The target is endoribonuclease YbeY from Streptococcus mutans serotype c: MYIEMIDETNQVSEEIKNQTLDILEFAAQKTGKEDKEMAVTFVTNERSHELNLKYRDTNRPTDVISLEYKPESSLSFDEEDLADDPDLAEVLTEFDAYIGELFISVDKAREQAQEYGHSFEREMGFLAVHGFLHINGYDHYTPQEEKEMFSLQEEILDAYGLKR

The starting binder is a nanobody, numbered sequentially along its chain: EVQLVESGGGVVQPGGSLRLSCAASGFDIGFSLMYWYRQAAGIERELIASILSPRNIYYVDSVKGRFTISRDNSENTMYLQMNSLRAEDTGLYYCARINVFKLFGGSGPPTGKVYWGQGTLVTVSS

Here is the predicted structure of the unmutated complex.
Amino acid sequence: MYIEMIDETNQVSEEIKNQTLDILEFAAQKTGKEDKEMAVTFVTNERSHELNLKYRDTNRPTDVISLEYKPESSLSFDEEDLADDPDLAEVLTEFDAYIGELFISVDKAREQAQEYGHSFEREMGFLAVHGFLHINGYDHYTPQEEKEMFSLQEEILDAYGLKR
Amino acid sequence: EVQLVESGGGVVQPGGSLRLSCAASGFDIGFSLMYWYRQAAGIERELIASILSPRNIYYVDSVKGRFTISRDNSENTMYLQMNSLRAEDTGLYYCARINVFKLFGGSGPPTGKVYWGQGTLVTVSS
């Protein structure tokens, strides 16, 4: 799996970046996404607040924002000319390996680590896995979906958490 | 409100270079599949290049090796570096945005909606 990392905070150590890569590579293996690519952006609470307000109409920061790449849902264009454009169709299929991106608030991760009694490293790993599962269509609309998602999430975190 | 503003067009001799800019507001350029289109007089608008991420860039054959698309998320701006310009590159250049991302747990901008800039004119003549 290819993962692009962007640190807007300049506060994320190389150790945390490498941990995030390792955990997401493991999650990709567990979900059959080894040939995919994604991005992870580390942000402040201010940036997270801005995104959350703009796109979720929620006036507070949040811990992780997940953007799923869904080109198929975008084939219903409001411009008829573009719906039949073969070059546009080729663009959308050219990028099929891309699954989405995460915005992880470093500030929120620190707050939650302290609140829950976890290490900062564990909290960052948790948010990465949680967001990854969301961009891969895991959800918790039903009790069965919730159990499956959280069971897989726990399996991934337990495997990595044993290495501290 | 979503807005796209192109700049950097002008008159240039064959073989010359220009750098176009597309300044975006009302959305995050990193949340969008961004495009450059061009339209010559009497011809339908044609796709030139698109960018989803630094590793996910597409060019039509007629501009490969001459044009470079890029973006700067911190300035919310997309660029088109045009080198080795030819007379057939003359036209009105538009940037465009299509939302291809679904925000988990949010409403987000509508998917499939296309937003256009007003265009910037490029003239390649001796």

All structures and outcomes here are computed predictions, untested by experiment.

Q: What happens when the nanobody takes Arg55Asn and Tyr58Lys in CDR2 and Phe101Arg in CDR3?

A: It is predicted to bind far worse, so the start remains the incumbent. Arg55 originally pairs with target Glu37, Tyr58 hydrogen-bonds to target Glu90, and Phe101 nestles among target Leu67, Tyr69 and Tyr98. Burying a charge in that hydrophobic patch may be costly, but the new complex is too uncertain to tell.

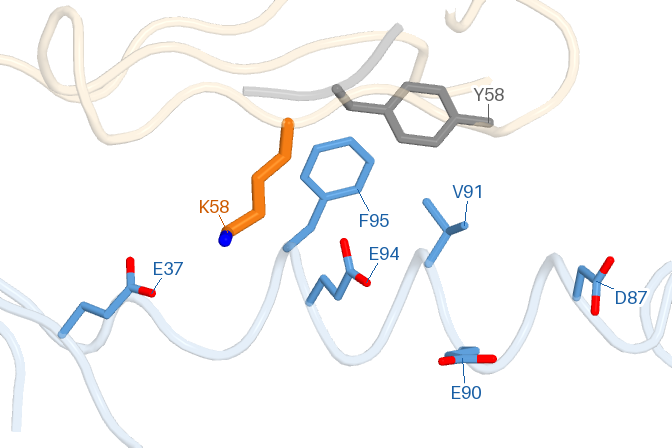
Tyr58Lys near target Glu90, Val91, Glu94 and Phe95, with the old side chain gray, the new one orange and target residues blue. In every panel, a dashed line is a polar contact in that particular model; the text follows the consensus of the predictions, so the two can differ.

Q: What about Ile98Thr, Val100Pro and Leu103Ala, all in CDR3?

A: This is a predicted gain, and the design becomes the incumbent. Pro100 keeps the backbone hydrogen bond to target Lys70 and adds target Pro71 to its packing against Tyr69. The smaller Thr98 gives up target Phe77 and Leu88, and Ala103 gives up target Leu67. Proline may steady the loop, though its share cannot be separated.

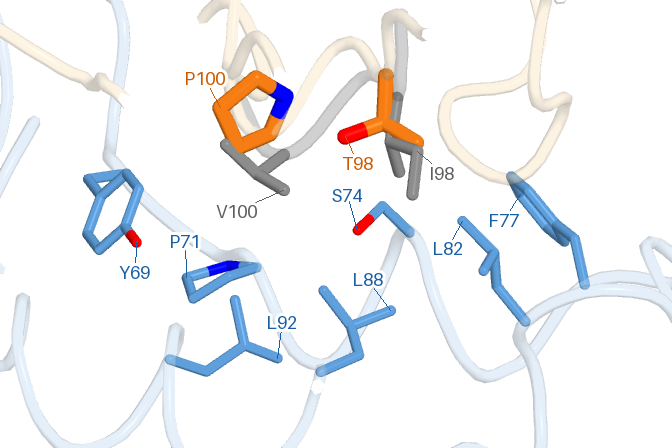
Val100Pro and Ile98Thr with target Tyr69, Pro71, Phe77 and Leu88.

Q: How do Leu52Val and Tyr58Asn in CDR2 fare with Gly112Tyr in CDR3?

A: The design is expected to be a much weaker binder and is dropped. The incumbent's Leu52 and Tyr58 both lean on target Phe95, while Gly112 only grazes the target. Shortening both CDR2 side chains may strip away useful packing, although no reliable arrangement emerges.

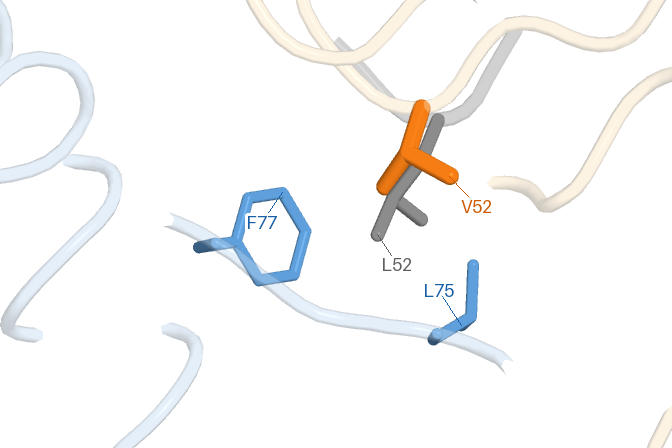
Leu52Val with target Leu75 and Phe77, the old binder overlaid on the new pose.

Q: What follows from Phe31Val in CDR1 with Pro100Trp and Gly112Asn in CDR3?

A: A large predicted loss leaves the incumbent in place. Beforehand, Phe31 rests on target Glu101 and Phe103, and Pro100 on target Tyr69 and Pro71. Tryptophan may be too bulky where the two backbones pair, but the new contacts cannot be assigned with confidence.

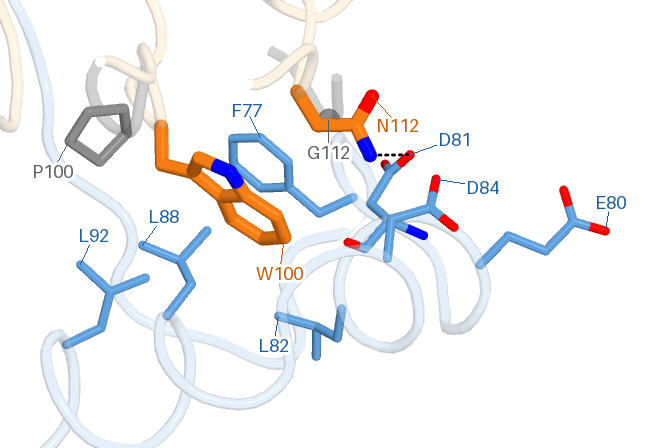
Pro100Trp and Gly112Asn with target Phe77, Leu82, Leu88 and Leu92.

Q: And Ile51Tyr in CDR2 with Phe104Ser and Pro110Phe in CDR3?

A: This design is predicted to bind worse and is set aside. Ser104 keeps the backbone bonds to target Arg56 and Ser66 and hydrogen-bonds to His134, but loses the ring's packing against Asp139. Phe110 reaches target Lys70 and Ser74, while position 51 makes no lasting contact either way. The missing ring plausibly outweighs the additions.

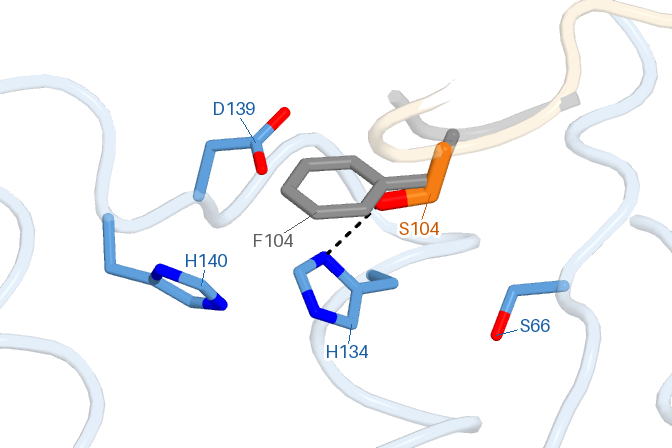
Phe104Ser with target Ser66, His134, Asp139 and His140.

Q: What do Asp28Glu and Tyr35Trp in CDR1 do alongside Leu52Ile in CDR2?

A: Predicted binding is about the same, so the incumbent stays. Ile52 meets target Tyr69, Phe95 and Tyr98 just as leucine does. Trp35 trades target Leu88 for Leu75, Leu82 and Val91. Glu28 keeps the salt bridge to target Arg47, but loses Lys54 and approaches the like-charged Glu50. These shifts may cancel.

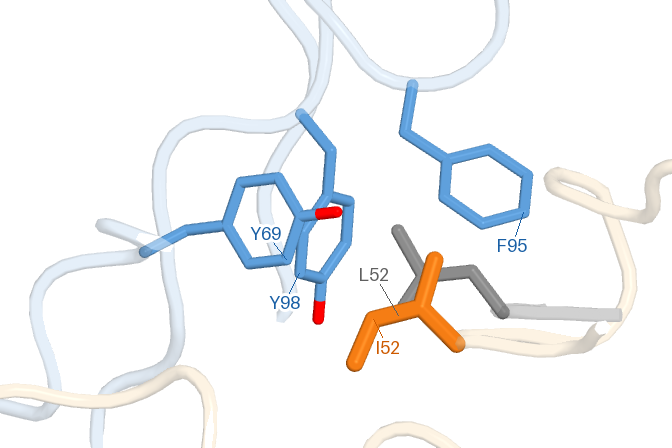
Leu52Ile with target Tyr69, Phe95 and Tyr98.

Q: How does the design respond to Leu33Val in CDR1 with Ala103Val and Val114Ile in CDR3?

A: Little change is predicted, and none is kept. Val103 regains target Leu67 and Ile114 adds a backbone hydrogen bond to target Glu79. Meanwhile Val33 only brushes target Phe95, where leucine packs, and the binder's Asp28 loses its bridge to target Arg47.

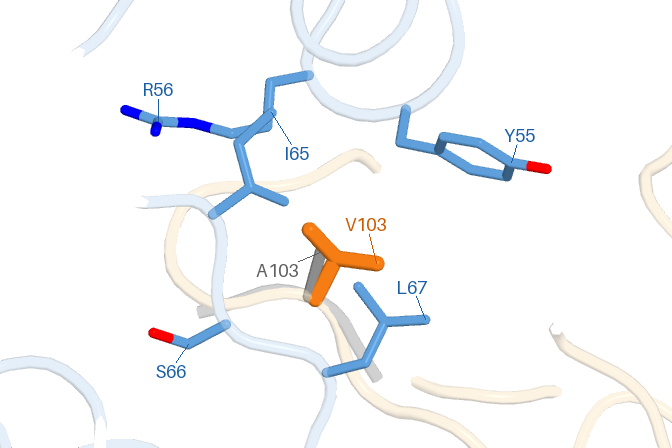
Ala103Val with target Tyr55, Arg56 and Leu67.

Q: What comes of Gly30Arg and Phe31Leu in CDR1 with Ala103Ile in CDR3?

A: The design is expected to bind about as well as the incumbent, which stays. Arg30 forms a salt bridge with target Glu101, Leu31 shifts from that glutamate to target Tyr55 and Leu67, and Ile103 adds target Ile65 and Leu67. Polar links to target Lys54 and Glu37 disappear elsewhere, perhaps offsetting the extra packing.

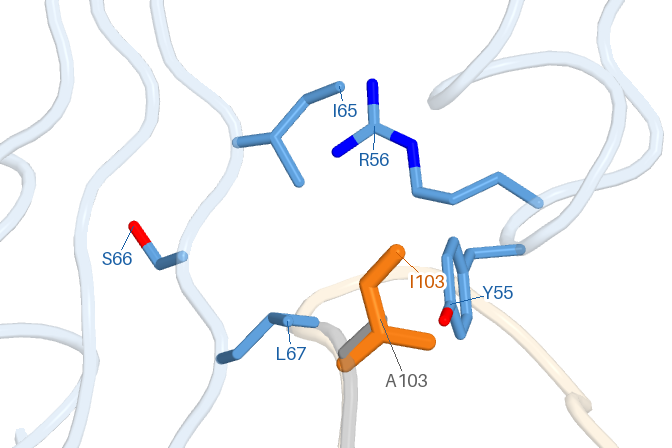
Ala103Ile with target Tyr55, Arg56, Ile65 and Leu67.

Q: What if Phe31Val in CDR1 comes with Pro100Leu and Gly106Ser in CDR3?

A: The prediction is roughly level, and the incumbent holds. Leu100 preserves the backbone bond to target Lys70 and extends to Leu75. Val31 adds target Tyr55 and Leu67, while Ser106 stays peripheral. Since Val31 is tolerated here, the earlier loss involving it more likely stems from Trp100 or Asn112.

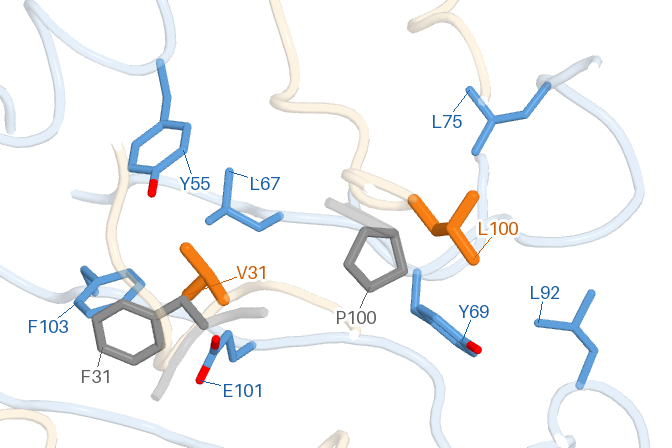
Pro100Leu and Phe31Val with target Tyr55, Tyr69, Leu75 and Phe103.

Q: How about Phe31Ile in CDR1 with Phe104Tyr and Val114Ile in CDR3?

A: This design is expected to be a stronger binder and takes over as incumbent. Tyr104 retains phenylalanine's contacts and adds packing and a hydrogen bond with target His140. Ile31 exchanges target Glu101 for Tyr55, and Ile114 still lies against target Glu79 and Leu82. A hydroxyl-bearing ring seems suited to the polar site around His140, though no replacement is tested alone.

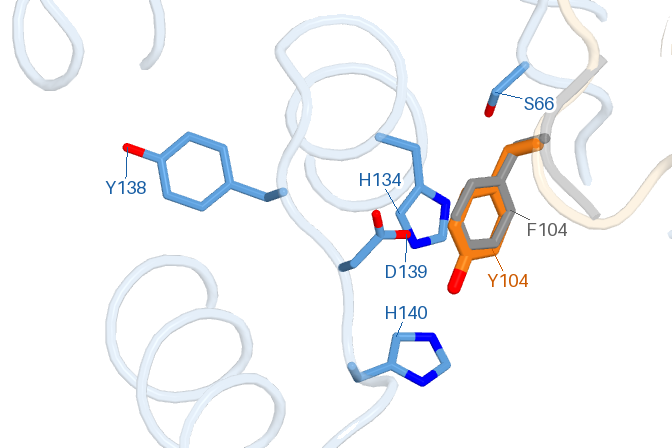
Phe104Tyr with target His134, Asp139 and His140.

Q: What is the effect of Asp28Tyr, Gly30Asn and Tyr35Met in CDR1 with Leu52Asp in CDR2?

A: Binding is predicted to be far worse, and the design is discarded. The replacements remove the charge that pairs with target Arg47 and Lys54, and put a carboxylate where Leu52 meets target Tyr69, Phe95 and Tyr98. Either could hurt, but the binder's placement is too doubtful to say.

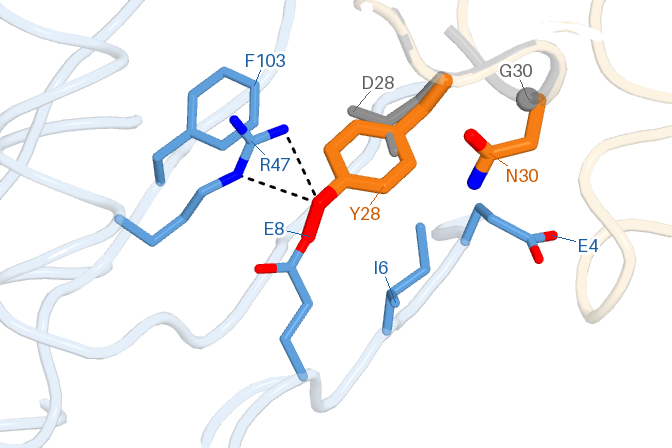
Asp28Tyr and Gly30Asn with target Glu4, Arg47 and Phe103, the old binder overlaid on the new pose.

Q: Where do Tyr58Asp in CDR2 and Phe101Leu and Tyr104Arg in CDR3 lead?

A: They bring a large predicted loss, so the incumbent stands. Gone are the rings that lie against target Phe95, Tyr69 and His134, respectively, and no dependable complex is modelled. Both designs that replace Phe101 fare badly, which suggests that its ring matters without proving it.

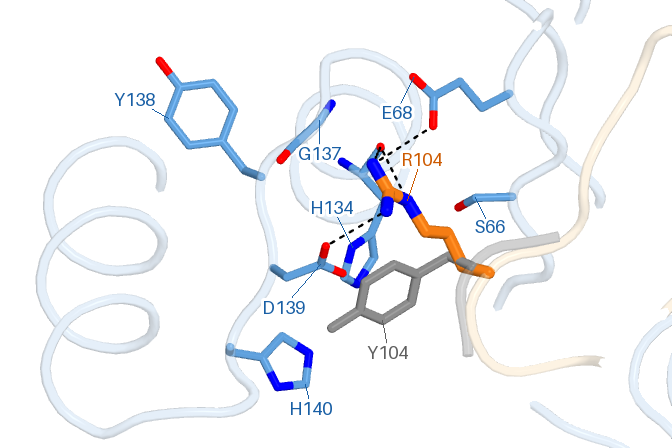
Tyr104Arg with target Glu68, His134, Asp139 and His140.

Q: What about Asp28Glu and Leu33Val in CDR1, Tyr58Lys in CDR2 and Pro109Lys in CDR3?

A: Predicted to bind better, this design becomes the incumbent. The longer Glu28 keeps the bridges to target Arg47 and Lys54, adds Leu51 and Tyr55, and clears Glu50. Lys58 swaps a hydrogen bond to target Glu90 for a salt bridge with Glu94. Val33 moves from target Val91 and Phe95 to Leu92, and Lys109 newly reaches target Phe77. The first three replacements also appear in designs that bring no gain, so context or Lys109 may matter.

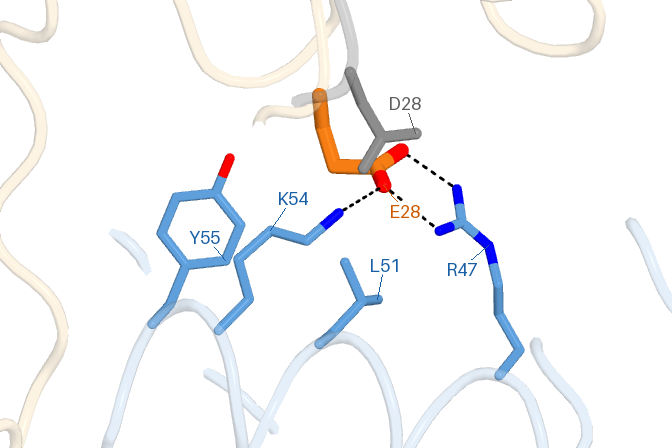
Asp28Glu with target Arg47, Leu51, Lys54 and Tyr55.

Q: How do Arg55Val and Ile57Pro in CDR2 fare with Tyr104Leu in CDR3?

A: A much weaker binder is expected, and the replacements are not kept. Leu104 holds the backbone bonds but cannot make tyrosine's hydrogen bonds to target Asp139 and His140. Val55 still touches target Tyr2, while the binder's Asn56, beside the new proline, loses target Glu37 and Phe95. Changes in either loop could be responsible.

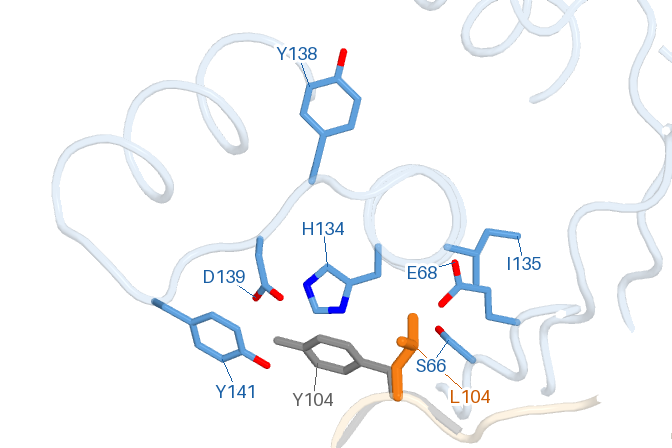
Tyr104Leu with target Ser66, His134, Ile135 and Asp139.

The best design carries Asp28Glu, Phe31Ile, Leu33Val, Tyr58Lys, Ile98Thr, Val100Pro, Leu103Ala, Phe104Tyr, Pro109Lys and Val114Ile, and is predicted to bind far better than the start: EVQLVESGGGVVQPGGSLRLSCAASGFEIGISVMYWYRQAAGIERELIASILSPRNIKYVDSVKGRFTISRDNSENTMYLQMNSLRAEDTGLYYCARTNPFKAYGGSGKPTGKIYWGQGTLVTVSS

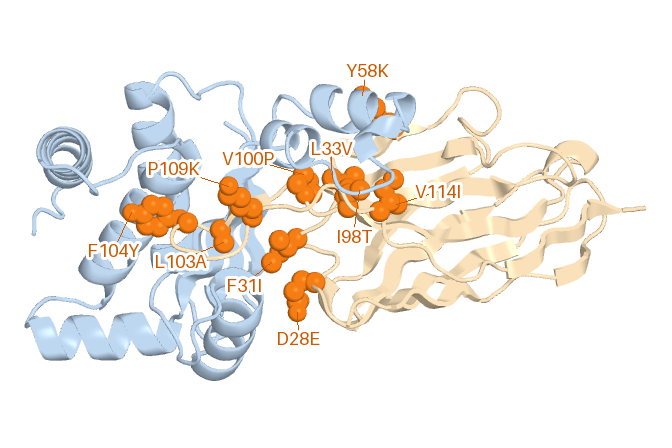
The final complex, with the target pale blue, the binder pale orange and side chains that differ from the start as orange spheres.

The predictions favor a binder whose CDR3 pairs its backbone at positions 100, 102 and 104 with target Lys70, Glu68 and Ser66. Along that stretch they favor proline or leucine at 100, phenylalanine at 101, and tyrosine at 104, which offers both a ring and hydrogen bonds. Around it, they prefer an acidic residue at 28 facing target Arg47 and Lys54, and leucine or isoleucine at 52 against the target's aromatic patch. Binder position 58 can hold tyrosine or, in suitable company, lysine, while 31 and 103 accept several hydrophobic sizes.

The changes to avoid, each inferred from combined replacements, are losing the ring at 101 or 104, a small or charged residue at 52, tryptophan at 100, proline at 57, and larger residues in place of Gly112.